# Mutating a minibinder against a peptidase M15A domain protein

The starting design was a 91-residue minibinder with three helices and a short tail, set against a peptidase M15A C-terminal domain-containing protein from unclassified Caudoviricetes.

Target sequence: MKASELQPWPENMQPHEWPKGTLDCMNAALFTRIVFPTRKAAGVAMWPSSLYGAHVRPDGNSRHSTKGGTRLSDATDMHVKSHRDMILVFNALQANKEVGGIGLYFDTNTPMIHMDNRSQRIMWLRVEGEYIYAHKDQVRFYKELGKVLEG

Starting design: QTLLEQLLEVAPTYVKIIERKYDKAVELAKAAKASGTPEAKKKAAEATQDVPSSIQVLINFLGDIEAQAEREATGSTTTPADEVAKNGDHP

A model of the two together, with the target as the first chain:
């Protein structure tokens, strides 16, 4: 089922916020199981990146990839206003067992969060262009996250 | 690095963060009560919310430690990254 076929959408999140054509290439389950519940649980504004490739890519191994049209994208990158709001969204994502990938981007102009429905939980930060994965470097992941919490 | 070493490297830092967030929330709540302005009330509400948010991050870390301990006790050597690398990428 394509995300473009979803009805109803929450009052605080509308289809036109996603770049044109992306919802026709995205999995509805990503929205019903992850995006919509996360918005409700976090209680803060969360809106999609304006970049098409933040939701749909034509190829590659990314969860954003449709692999030449053989699958729907299972990932979306969302913005929040602040690092404080990013933590609220992170906690909402972490509490949802259906969430697979969680990526927190502290080095974008507007804080950005990757979320997907892959089968295994994987979490990363990007700080000054460097990726820090919780499973590879758990101490560093949480220390960097703690720095952001402190402000 | 052992699980105990990881715990001791991270948990004390988060306890200090939580204590500082609590002290700030108490301070701003007093200021908001004294002034009554919408701006002060908003600051106090946000600071108050930051306490459970910070606690939850520590809880998430402790959960990761517990999950790793359970994997090691059951003899599992498969990590989340090993499973995911077959079917996806990082951003």

Binder helix 1 lay along the target helix running from Q138 to E150, with Y14 in the middle and salt bridges from E9 and R20 to target K143 and E150. Helix 2 set V57 and F61 against target Y142 and its neighbours, and paired D50 with target R84. Helix 3 touched target H135, and the tail reached target Y131 and Y133.

All structures and outcomes here were computed, and none came from measurement. Each candidate was made from the running best and compared with it. Mutations always refer to binder residues.

## 1. E9Y+A81Q

E9Y+A81Q was predicted to impair binding severely. Y9 stayed against target V139 and K143, but a backbone hydrogen bond replaced the salt bridge to K143. In helix 3, Q81 hydrogen-bonded through its backbone to target H135 and touched K136. The lost charge pair may have mattered, though the mutations could not be judged separately.

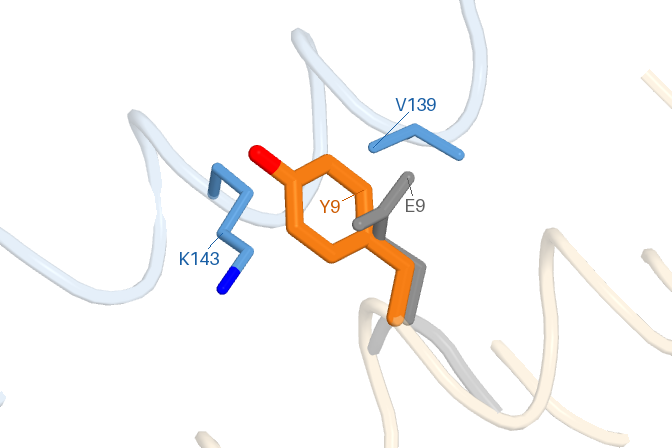
E9Y beside target V139 and K143, with the old side chain gray, the new one orange and target residues blue. Only one of the repeated predictions is pictured each time, with dashes for its possible hydrogen bonds; the discussion ignores those that don't recur across predictions.

## 2. Q49E+H90E

Q49E+H90E left predicted binding about the same and was not kept. E49 formed a salt bridge with target R84, replacing a hydrogen bond there and contact with L88. In the tail, E90 gave up target Y131 and Y133 to pair with target R57. Gains and losses may have cancelled.

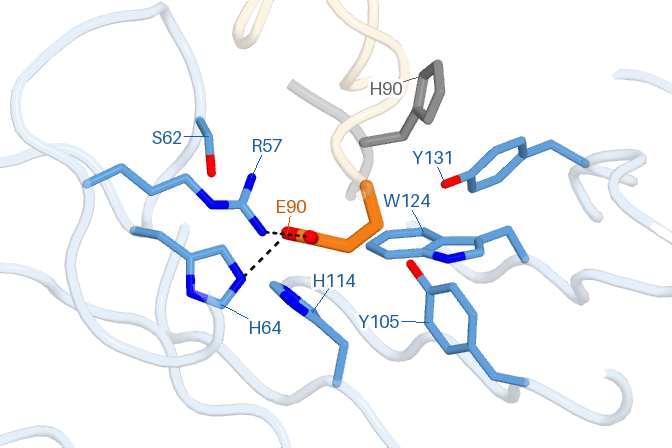
H90E among target residues including R57, Y105, W124 and Y131.

## 3. Q49F+N87Y

The Q49F+N87Y candidate was expected to be a weaker binder. F49 still rested on target L88, but its ring could not hydrogen-bond to R84. Y87, in helix 3, reached target R63, where asparagine had lacked a lasting partner. That gain perhaps failed to offset the lost polar link.

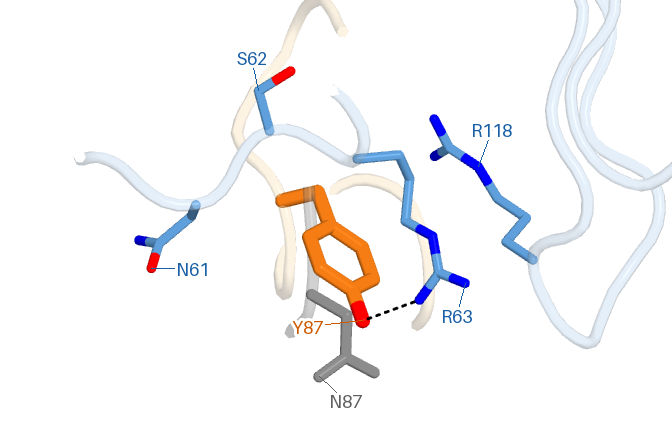
N87Y near target N61, S62, R63 and R118, with the old binder laid onto the new pose.

## 4. V57A+N60Q

V57A+N60Q was far inferior by the score. In helix 2, alanine only grazed target Y142, L145 and L149, the hydrophobic patch that valine had covered. Q60 moved its hydrogen bond from target N91 to Q94 and reached M123 and Y142, while binder S53 also lost its bond to N91. Poorer coverage of the patch was a plausible cause.

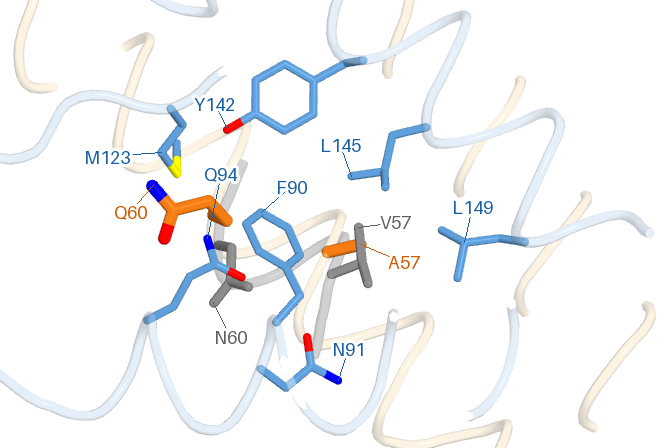
V57A and N60Q with target N91, Q94, M123, Y142, L145 and L149.

## 5. N60T+I65T

N60T+I65T was predicted to improve binding and became the running best. T60 gave up the hydrogen bond to target N91 and nestled against target F90, Q94 and Y142, whose aromatic rings may have suited its methyl group. T65 hydrogen-bonded to target Q138, which isoleucine had hardly reached. Either mutation could have supplied the gain.

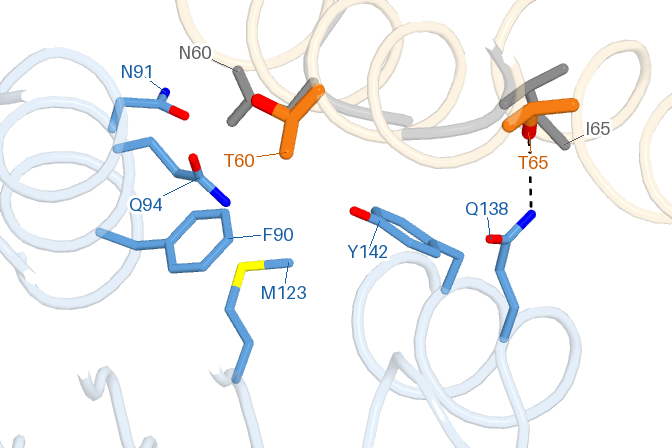
N60T and I65T with target F90, N91, Q94, Q138 and Y142.

## 6. I17Y+R20Y

Predicted binding diminished sharply with I17Y+R20Y. In helix 1, Y17 left target G146 for L149 and hydrogen-bonded to E150, while Y20 lost arginine's salt bridge to E150. The binder shifted, perhaps because a large ring fitted poorly where isoleucine had sat against the target's glycine.

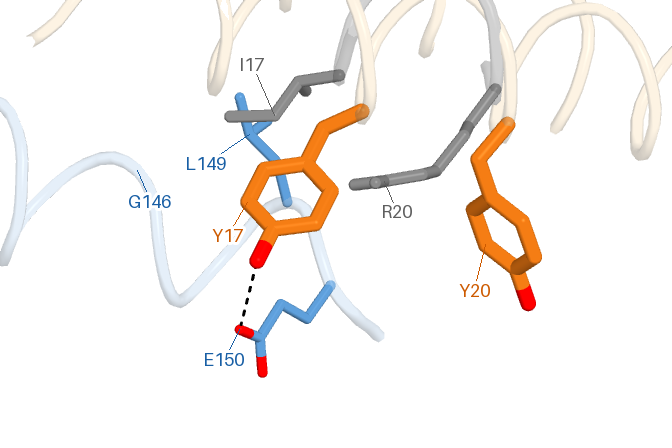
I17Y and R20Y beside target G146, L149 and E150.

## 7. E9K+T60R

E9K+T60R was expected to give a much weaker binder. The complex could not be modelled reliably, so the new contacts were unknown. Lysine reversed the charge that had paired with target K143, and arginine may have been too long for threonine's place beside target F90, Q94 and Y142.

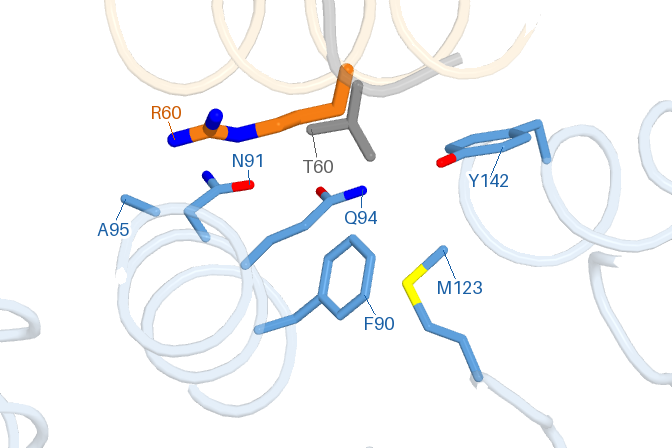
T60R with target F90, N91, Q94, M123 and Y142.

## 8. Q49H+F61H

By the score, Q49H+F61H was greatly inferior. Its placement on the target was also too uncertain to interpret. Q49 had hydrogen-bonded to target R84, and F61 had lain against target Q138 and Y142. The smaller, more polar histidine may have been a poor substitute for that phenyl ring.

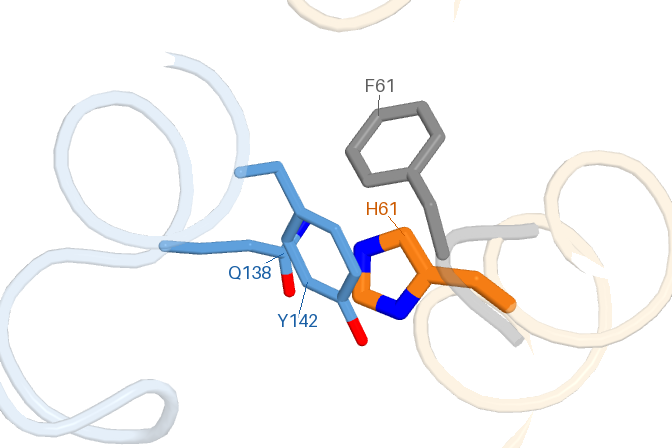
F61H near target Q138 and Y142, with the variant laid onto the earlier design's pose.

## 9. V57N+G88P

V57N+G88P was predicted to diminish binding. N57 hydrogen-bonded to target N91 and kept L149, but let go of Y142 and L145. Binder position 88, in the tail, had no stable partner before or after. As with alanine, the result suggested that the patch preferred valine's hydrophobic bulk, although proline may have had its own cost.

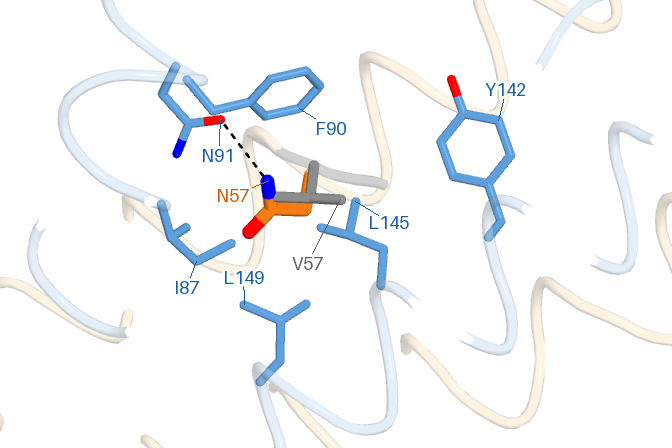
V57N among target N91, Y142, L145 and L149.

## 10. I17Y+P80N

A much weaker binder was expected from I17Y+P80N. Y17 exchanged target G146 and E150 for L149, the binder moved, and its R20 lost the salt bridge to E150. In helix 3, N80 touched target Q120 instead of H135. This repeat of the displacement cast suspicion on Y17 without isolating it.

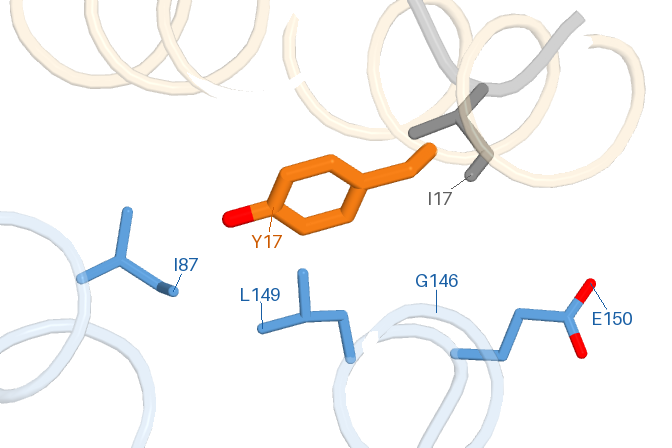
I17Y with target I87, G146, L149 and E150.

## 11. E46L+D50Y

E46L+D50Y was predicted to impair binding greatly. It removed the helix 2 acids that had engaged target R84. L46 found no lasting partner, and Y50 replaced the salt bridge with packing against target R84, D85 and L88 and a hydrogen bond to D85. The binder shifted, and its Q6 and E9 left target V139. Negative charge near R84 appeared valuable.

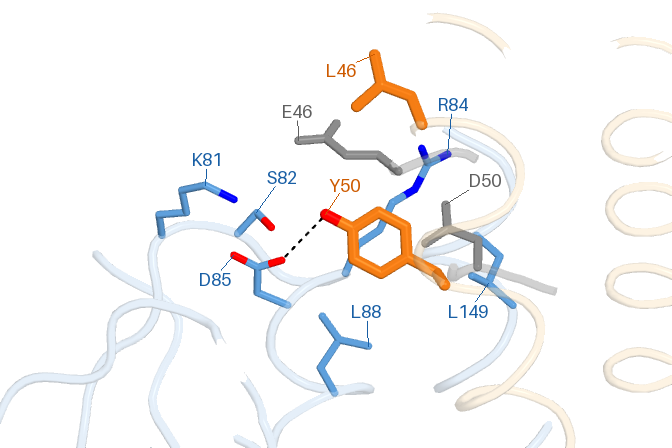
E46L and D50Y near target R84, D85 and L88.

## 12. Q6E+T65I

Q6E+T65I was predicted to boost binding and became the running best, keeping T60 and restoring the original I65. Both mutated positions lost their hydrogen bonds to target Q138, although E6 stayed against V139.

The binder settled differently: its L7 met target Q138 and V139, its V10 left V139 and reached K143, and its E9 lost the salt bridge to K143. The new helix 1 packing may have outweighed the lost polar links, but contacts at the mutated positions alone did not explain the gain.

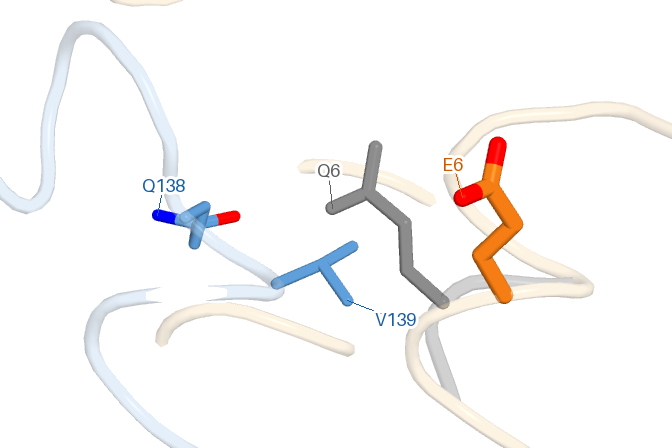
Q6E beside target Q138 and V139.

## 13. F61I+P91L

F61I+P91L was inferior to the running best by the score. I61 still touched target Y142. At the end of the tail, L91 kept proline's backbone hydrogen bond to target S62 and its seat against W124, Y131 and Y133. These nearly unchanged contacts did not explain the decline.

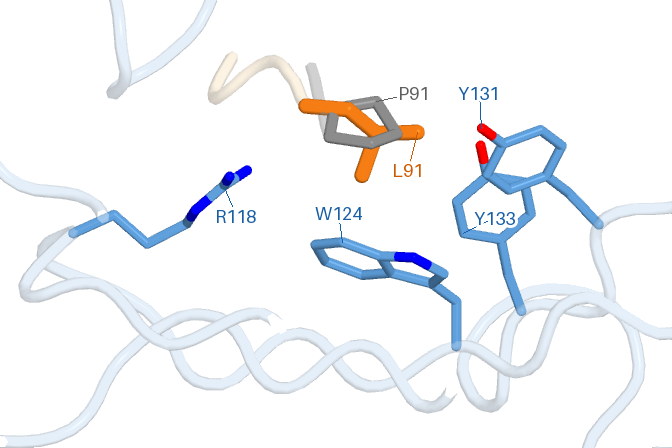
P91L with target R118, W124, Y131 and Y133.

## 14. D64E+N87H

With D64E+N87H, the design was expected to bind more weakly. D64, in helix 2, had hydrogen-bonded to target Q138 and Y142, whereas glutamate only brushed them, suggesting that length mattered as well as charge. H87 gained contact with target Q120, and binder D50 lost its salt bridge to target R84.

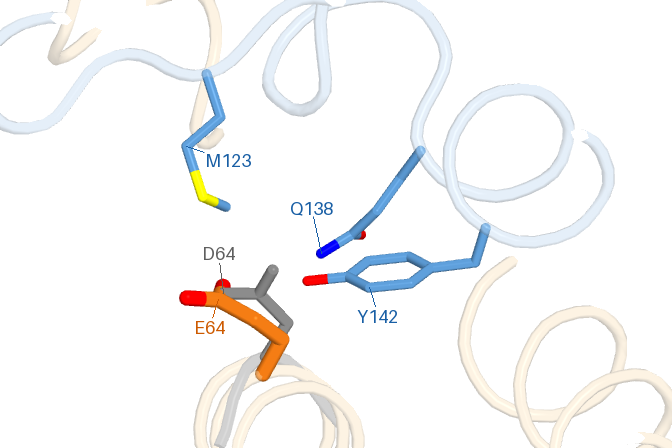
D64E beside target M123, Q138 and Y142.

## 15. I17F+T60L

I17F+T60L was predicted to impair binding. F17 kept isoleucine's partners, target G146, L149 and E150, and L60 added target F90 and Y142 to Q94 and M123. However, binder L7 came away from target Q138 and V139, and binder V10 from K143. Extra local bulk may have cost packing along helix 1.

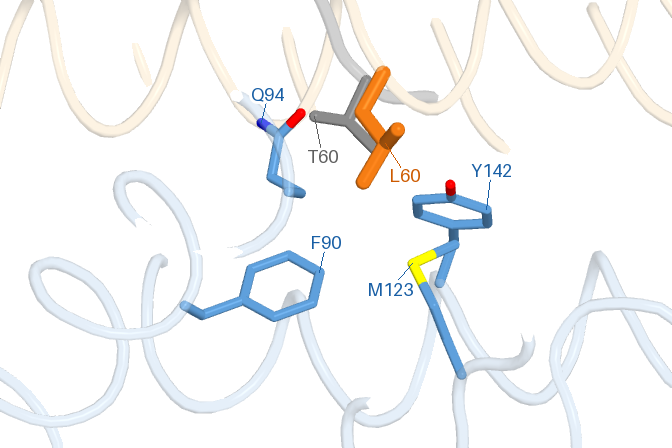
T60L among target F90, Q94, M123 and Y142.

## 16. E6Y+E46Q

The score placed E6Y+E46Q as far inferior. Y6 remained on target V139, and Q46 remained on target R84 but could no longer form a salt bridge. Binder L7 lost target Q138 and V139, while binder E9 regained its salt bridge to K143. Removing either acid could have been responsible.

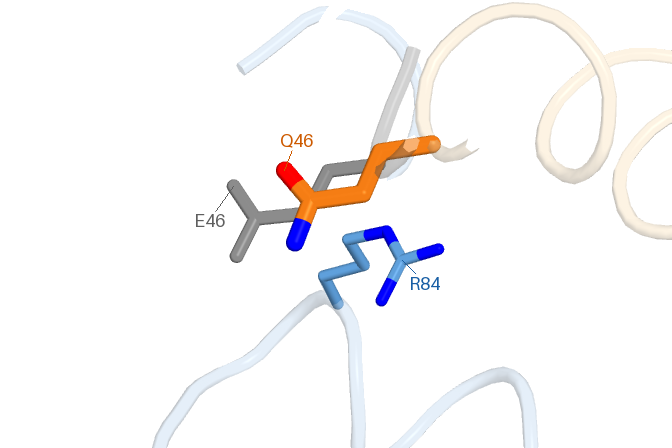
E46Q beside target R84.

## 17. D50E+F61Y

D50E+F61Y was predicted to diminish binding. E50 touched target R84 without aspartate's salt bridge, and Y61 added target Q138 to its contact with Y142. The binder moved, and its L7 again left target Q138 and V139. As at binder position 64, a longer acid may have put its charge out of place.

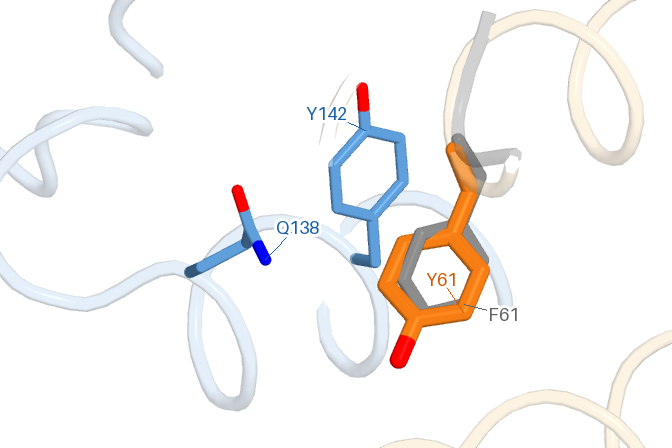
F61Y beside target Q138 and Y142.

## 18. S54Q+A81H

S54Q+A81H was about level by the score and was not carried forward. Like serine, Q54 in helix 2 only skimmed target L149. H81 lost alanine's backbone hydrogen bond with target H135 and its close fit against H135 and K136. New contacts elsewhere, such as binder T13 against target G146 and E150, may have offset this and other losses.

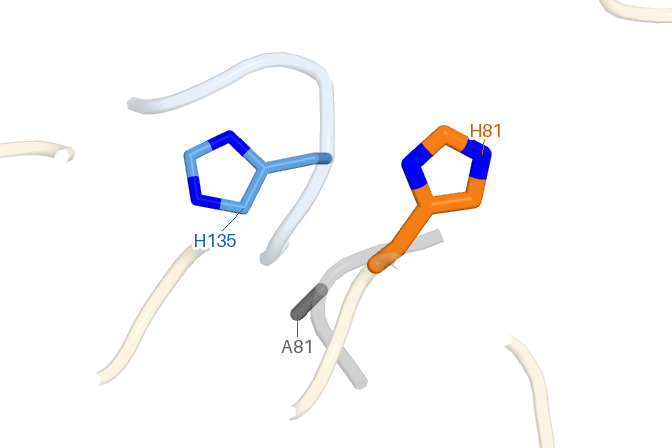
A81H near target H135, with the old binder laid onto the new pose.

## The overall best design

Candidate 12 was the overall best. It differed from the start by Q6E+N60T, was predicted to bind more strongly, and had a confidently modelled interface.

Final sequence: QTLLEELLEVAPTYVKIIERKYDKAVELAKAAKASGTPEAKKKAAEATQDVPSSIQVLITFLGDIEAQAEREATGSTTTPADEVAKNGDHP

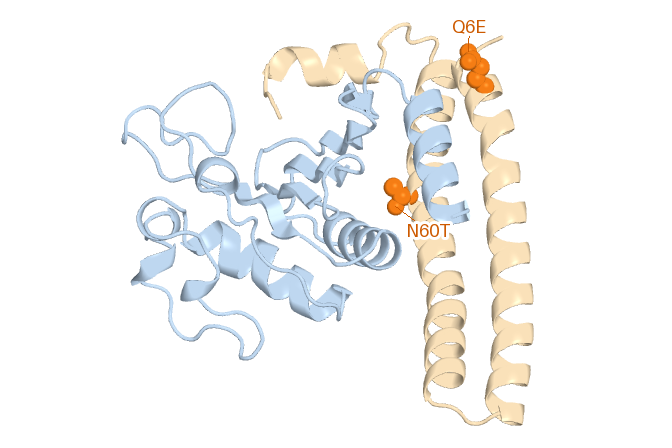
The whole final complex, with the target pale blue, the binder pale orange and the side chains that differ from the start as orange spheres.

## What this target wants from a binder

Mutations came in pairs, so preferences at single positions remained inferences. The predictions favored a hydrophobic centre over target Y142, L145, G146 and L149, supplied by aromatic Y14 and F61 and branched I17 and V57 on the binder. Binder L7 and V10 extended this surface toward target V139 and K143, with glutamate beside them at position 6. Compact threonine was favored at binder position 60, next to target Q94 and M123.

Around that centre, the predictions favored acids of particular lengths: binder E46 and D50 for target R84, and binder D64 for target Q138 and Y142. In the final model, binder R20 also paired with target E150, helix 3 lay on target H135, and binder P91 rested against target W124, Y131 and Y133.

The predictions argued against aromatic rings at binder position 17, smaller or polar residues at 57, long side chains at 60, replacing F61, neutralizing the acids facing target R84, and lengthening either aspartate at 50 or 64. Added contacts were a poor guide by themselves, since many candidates gained some and were still expected to bind more weakly.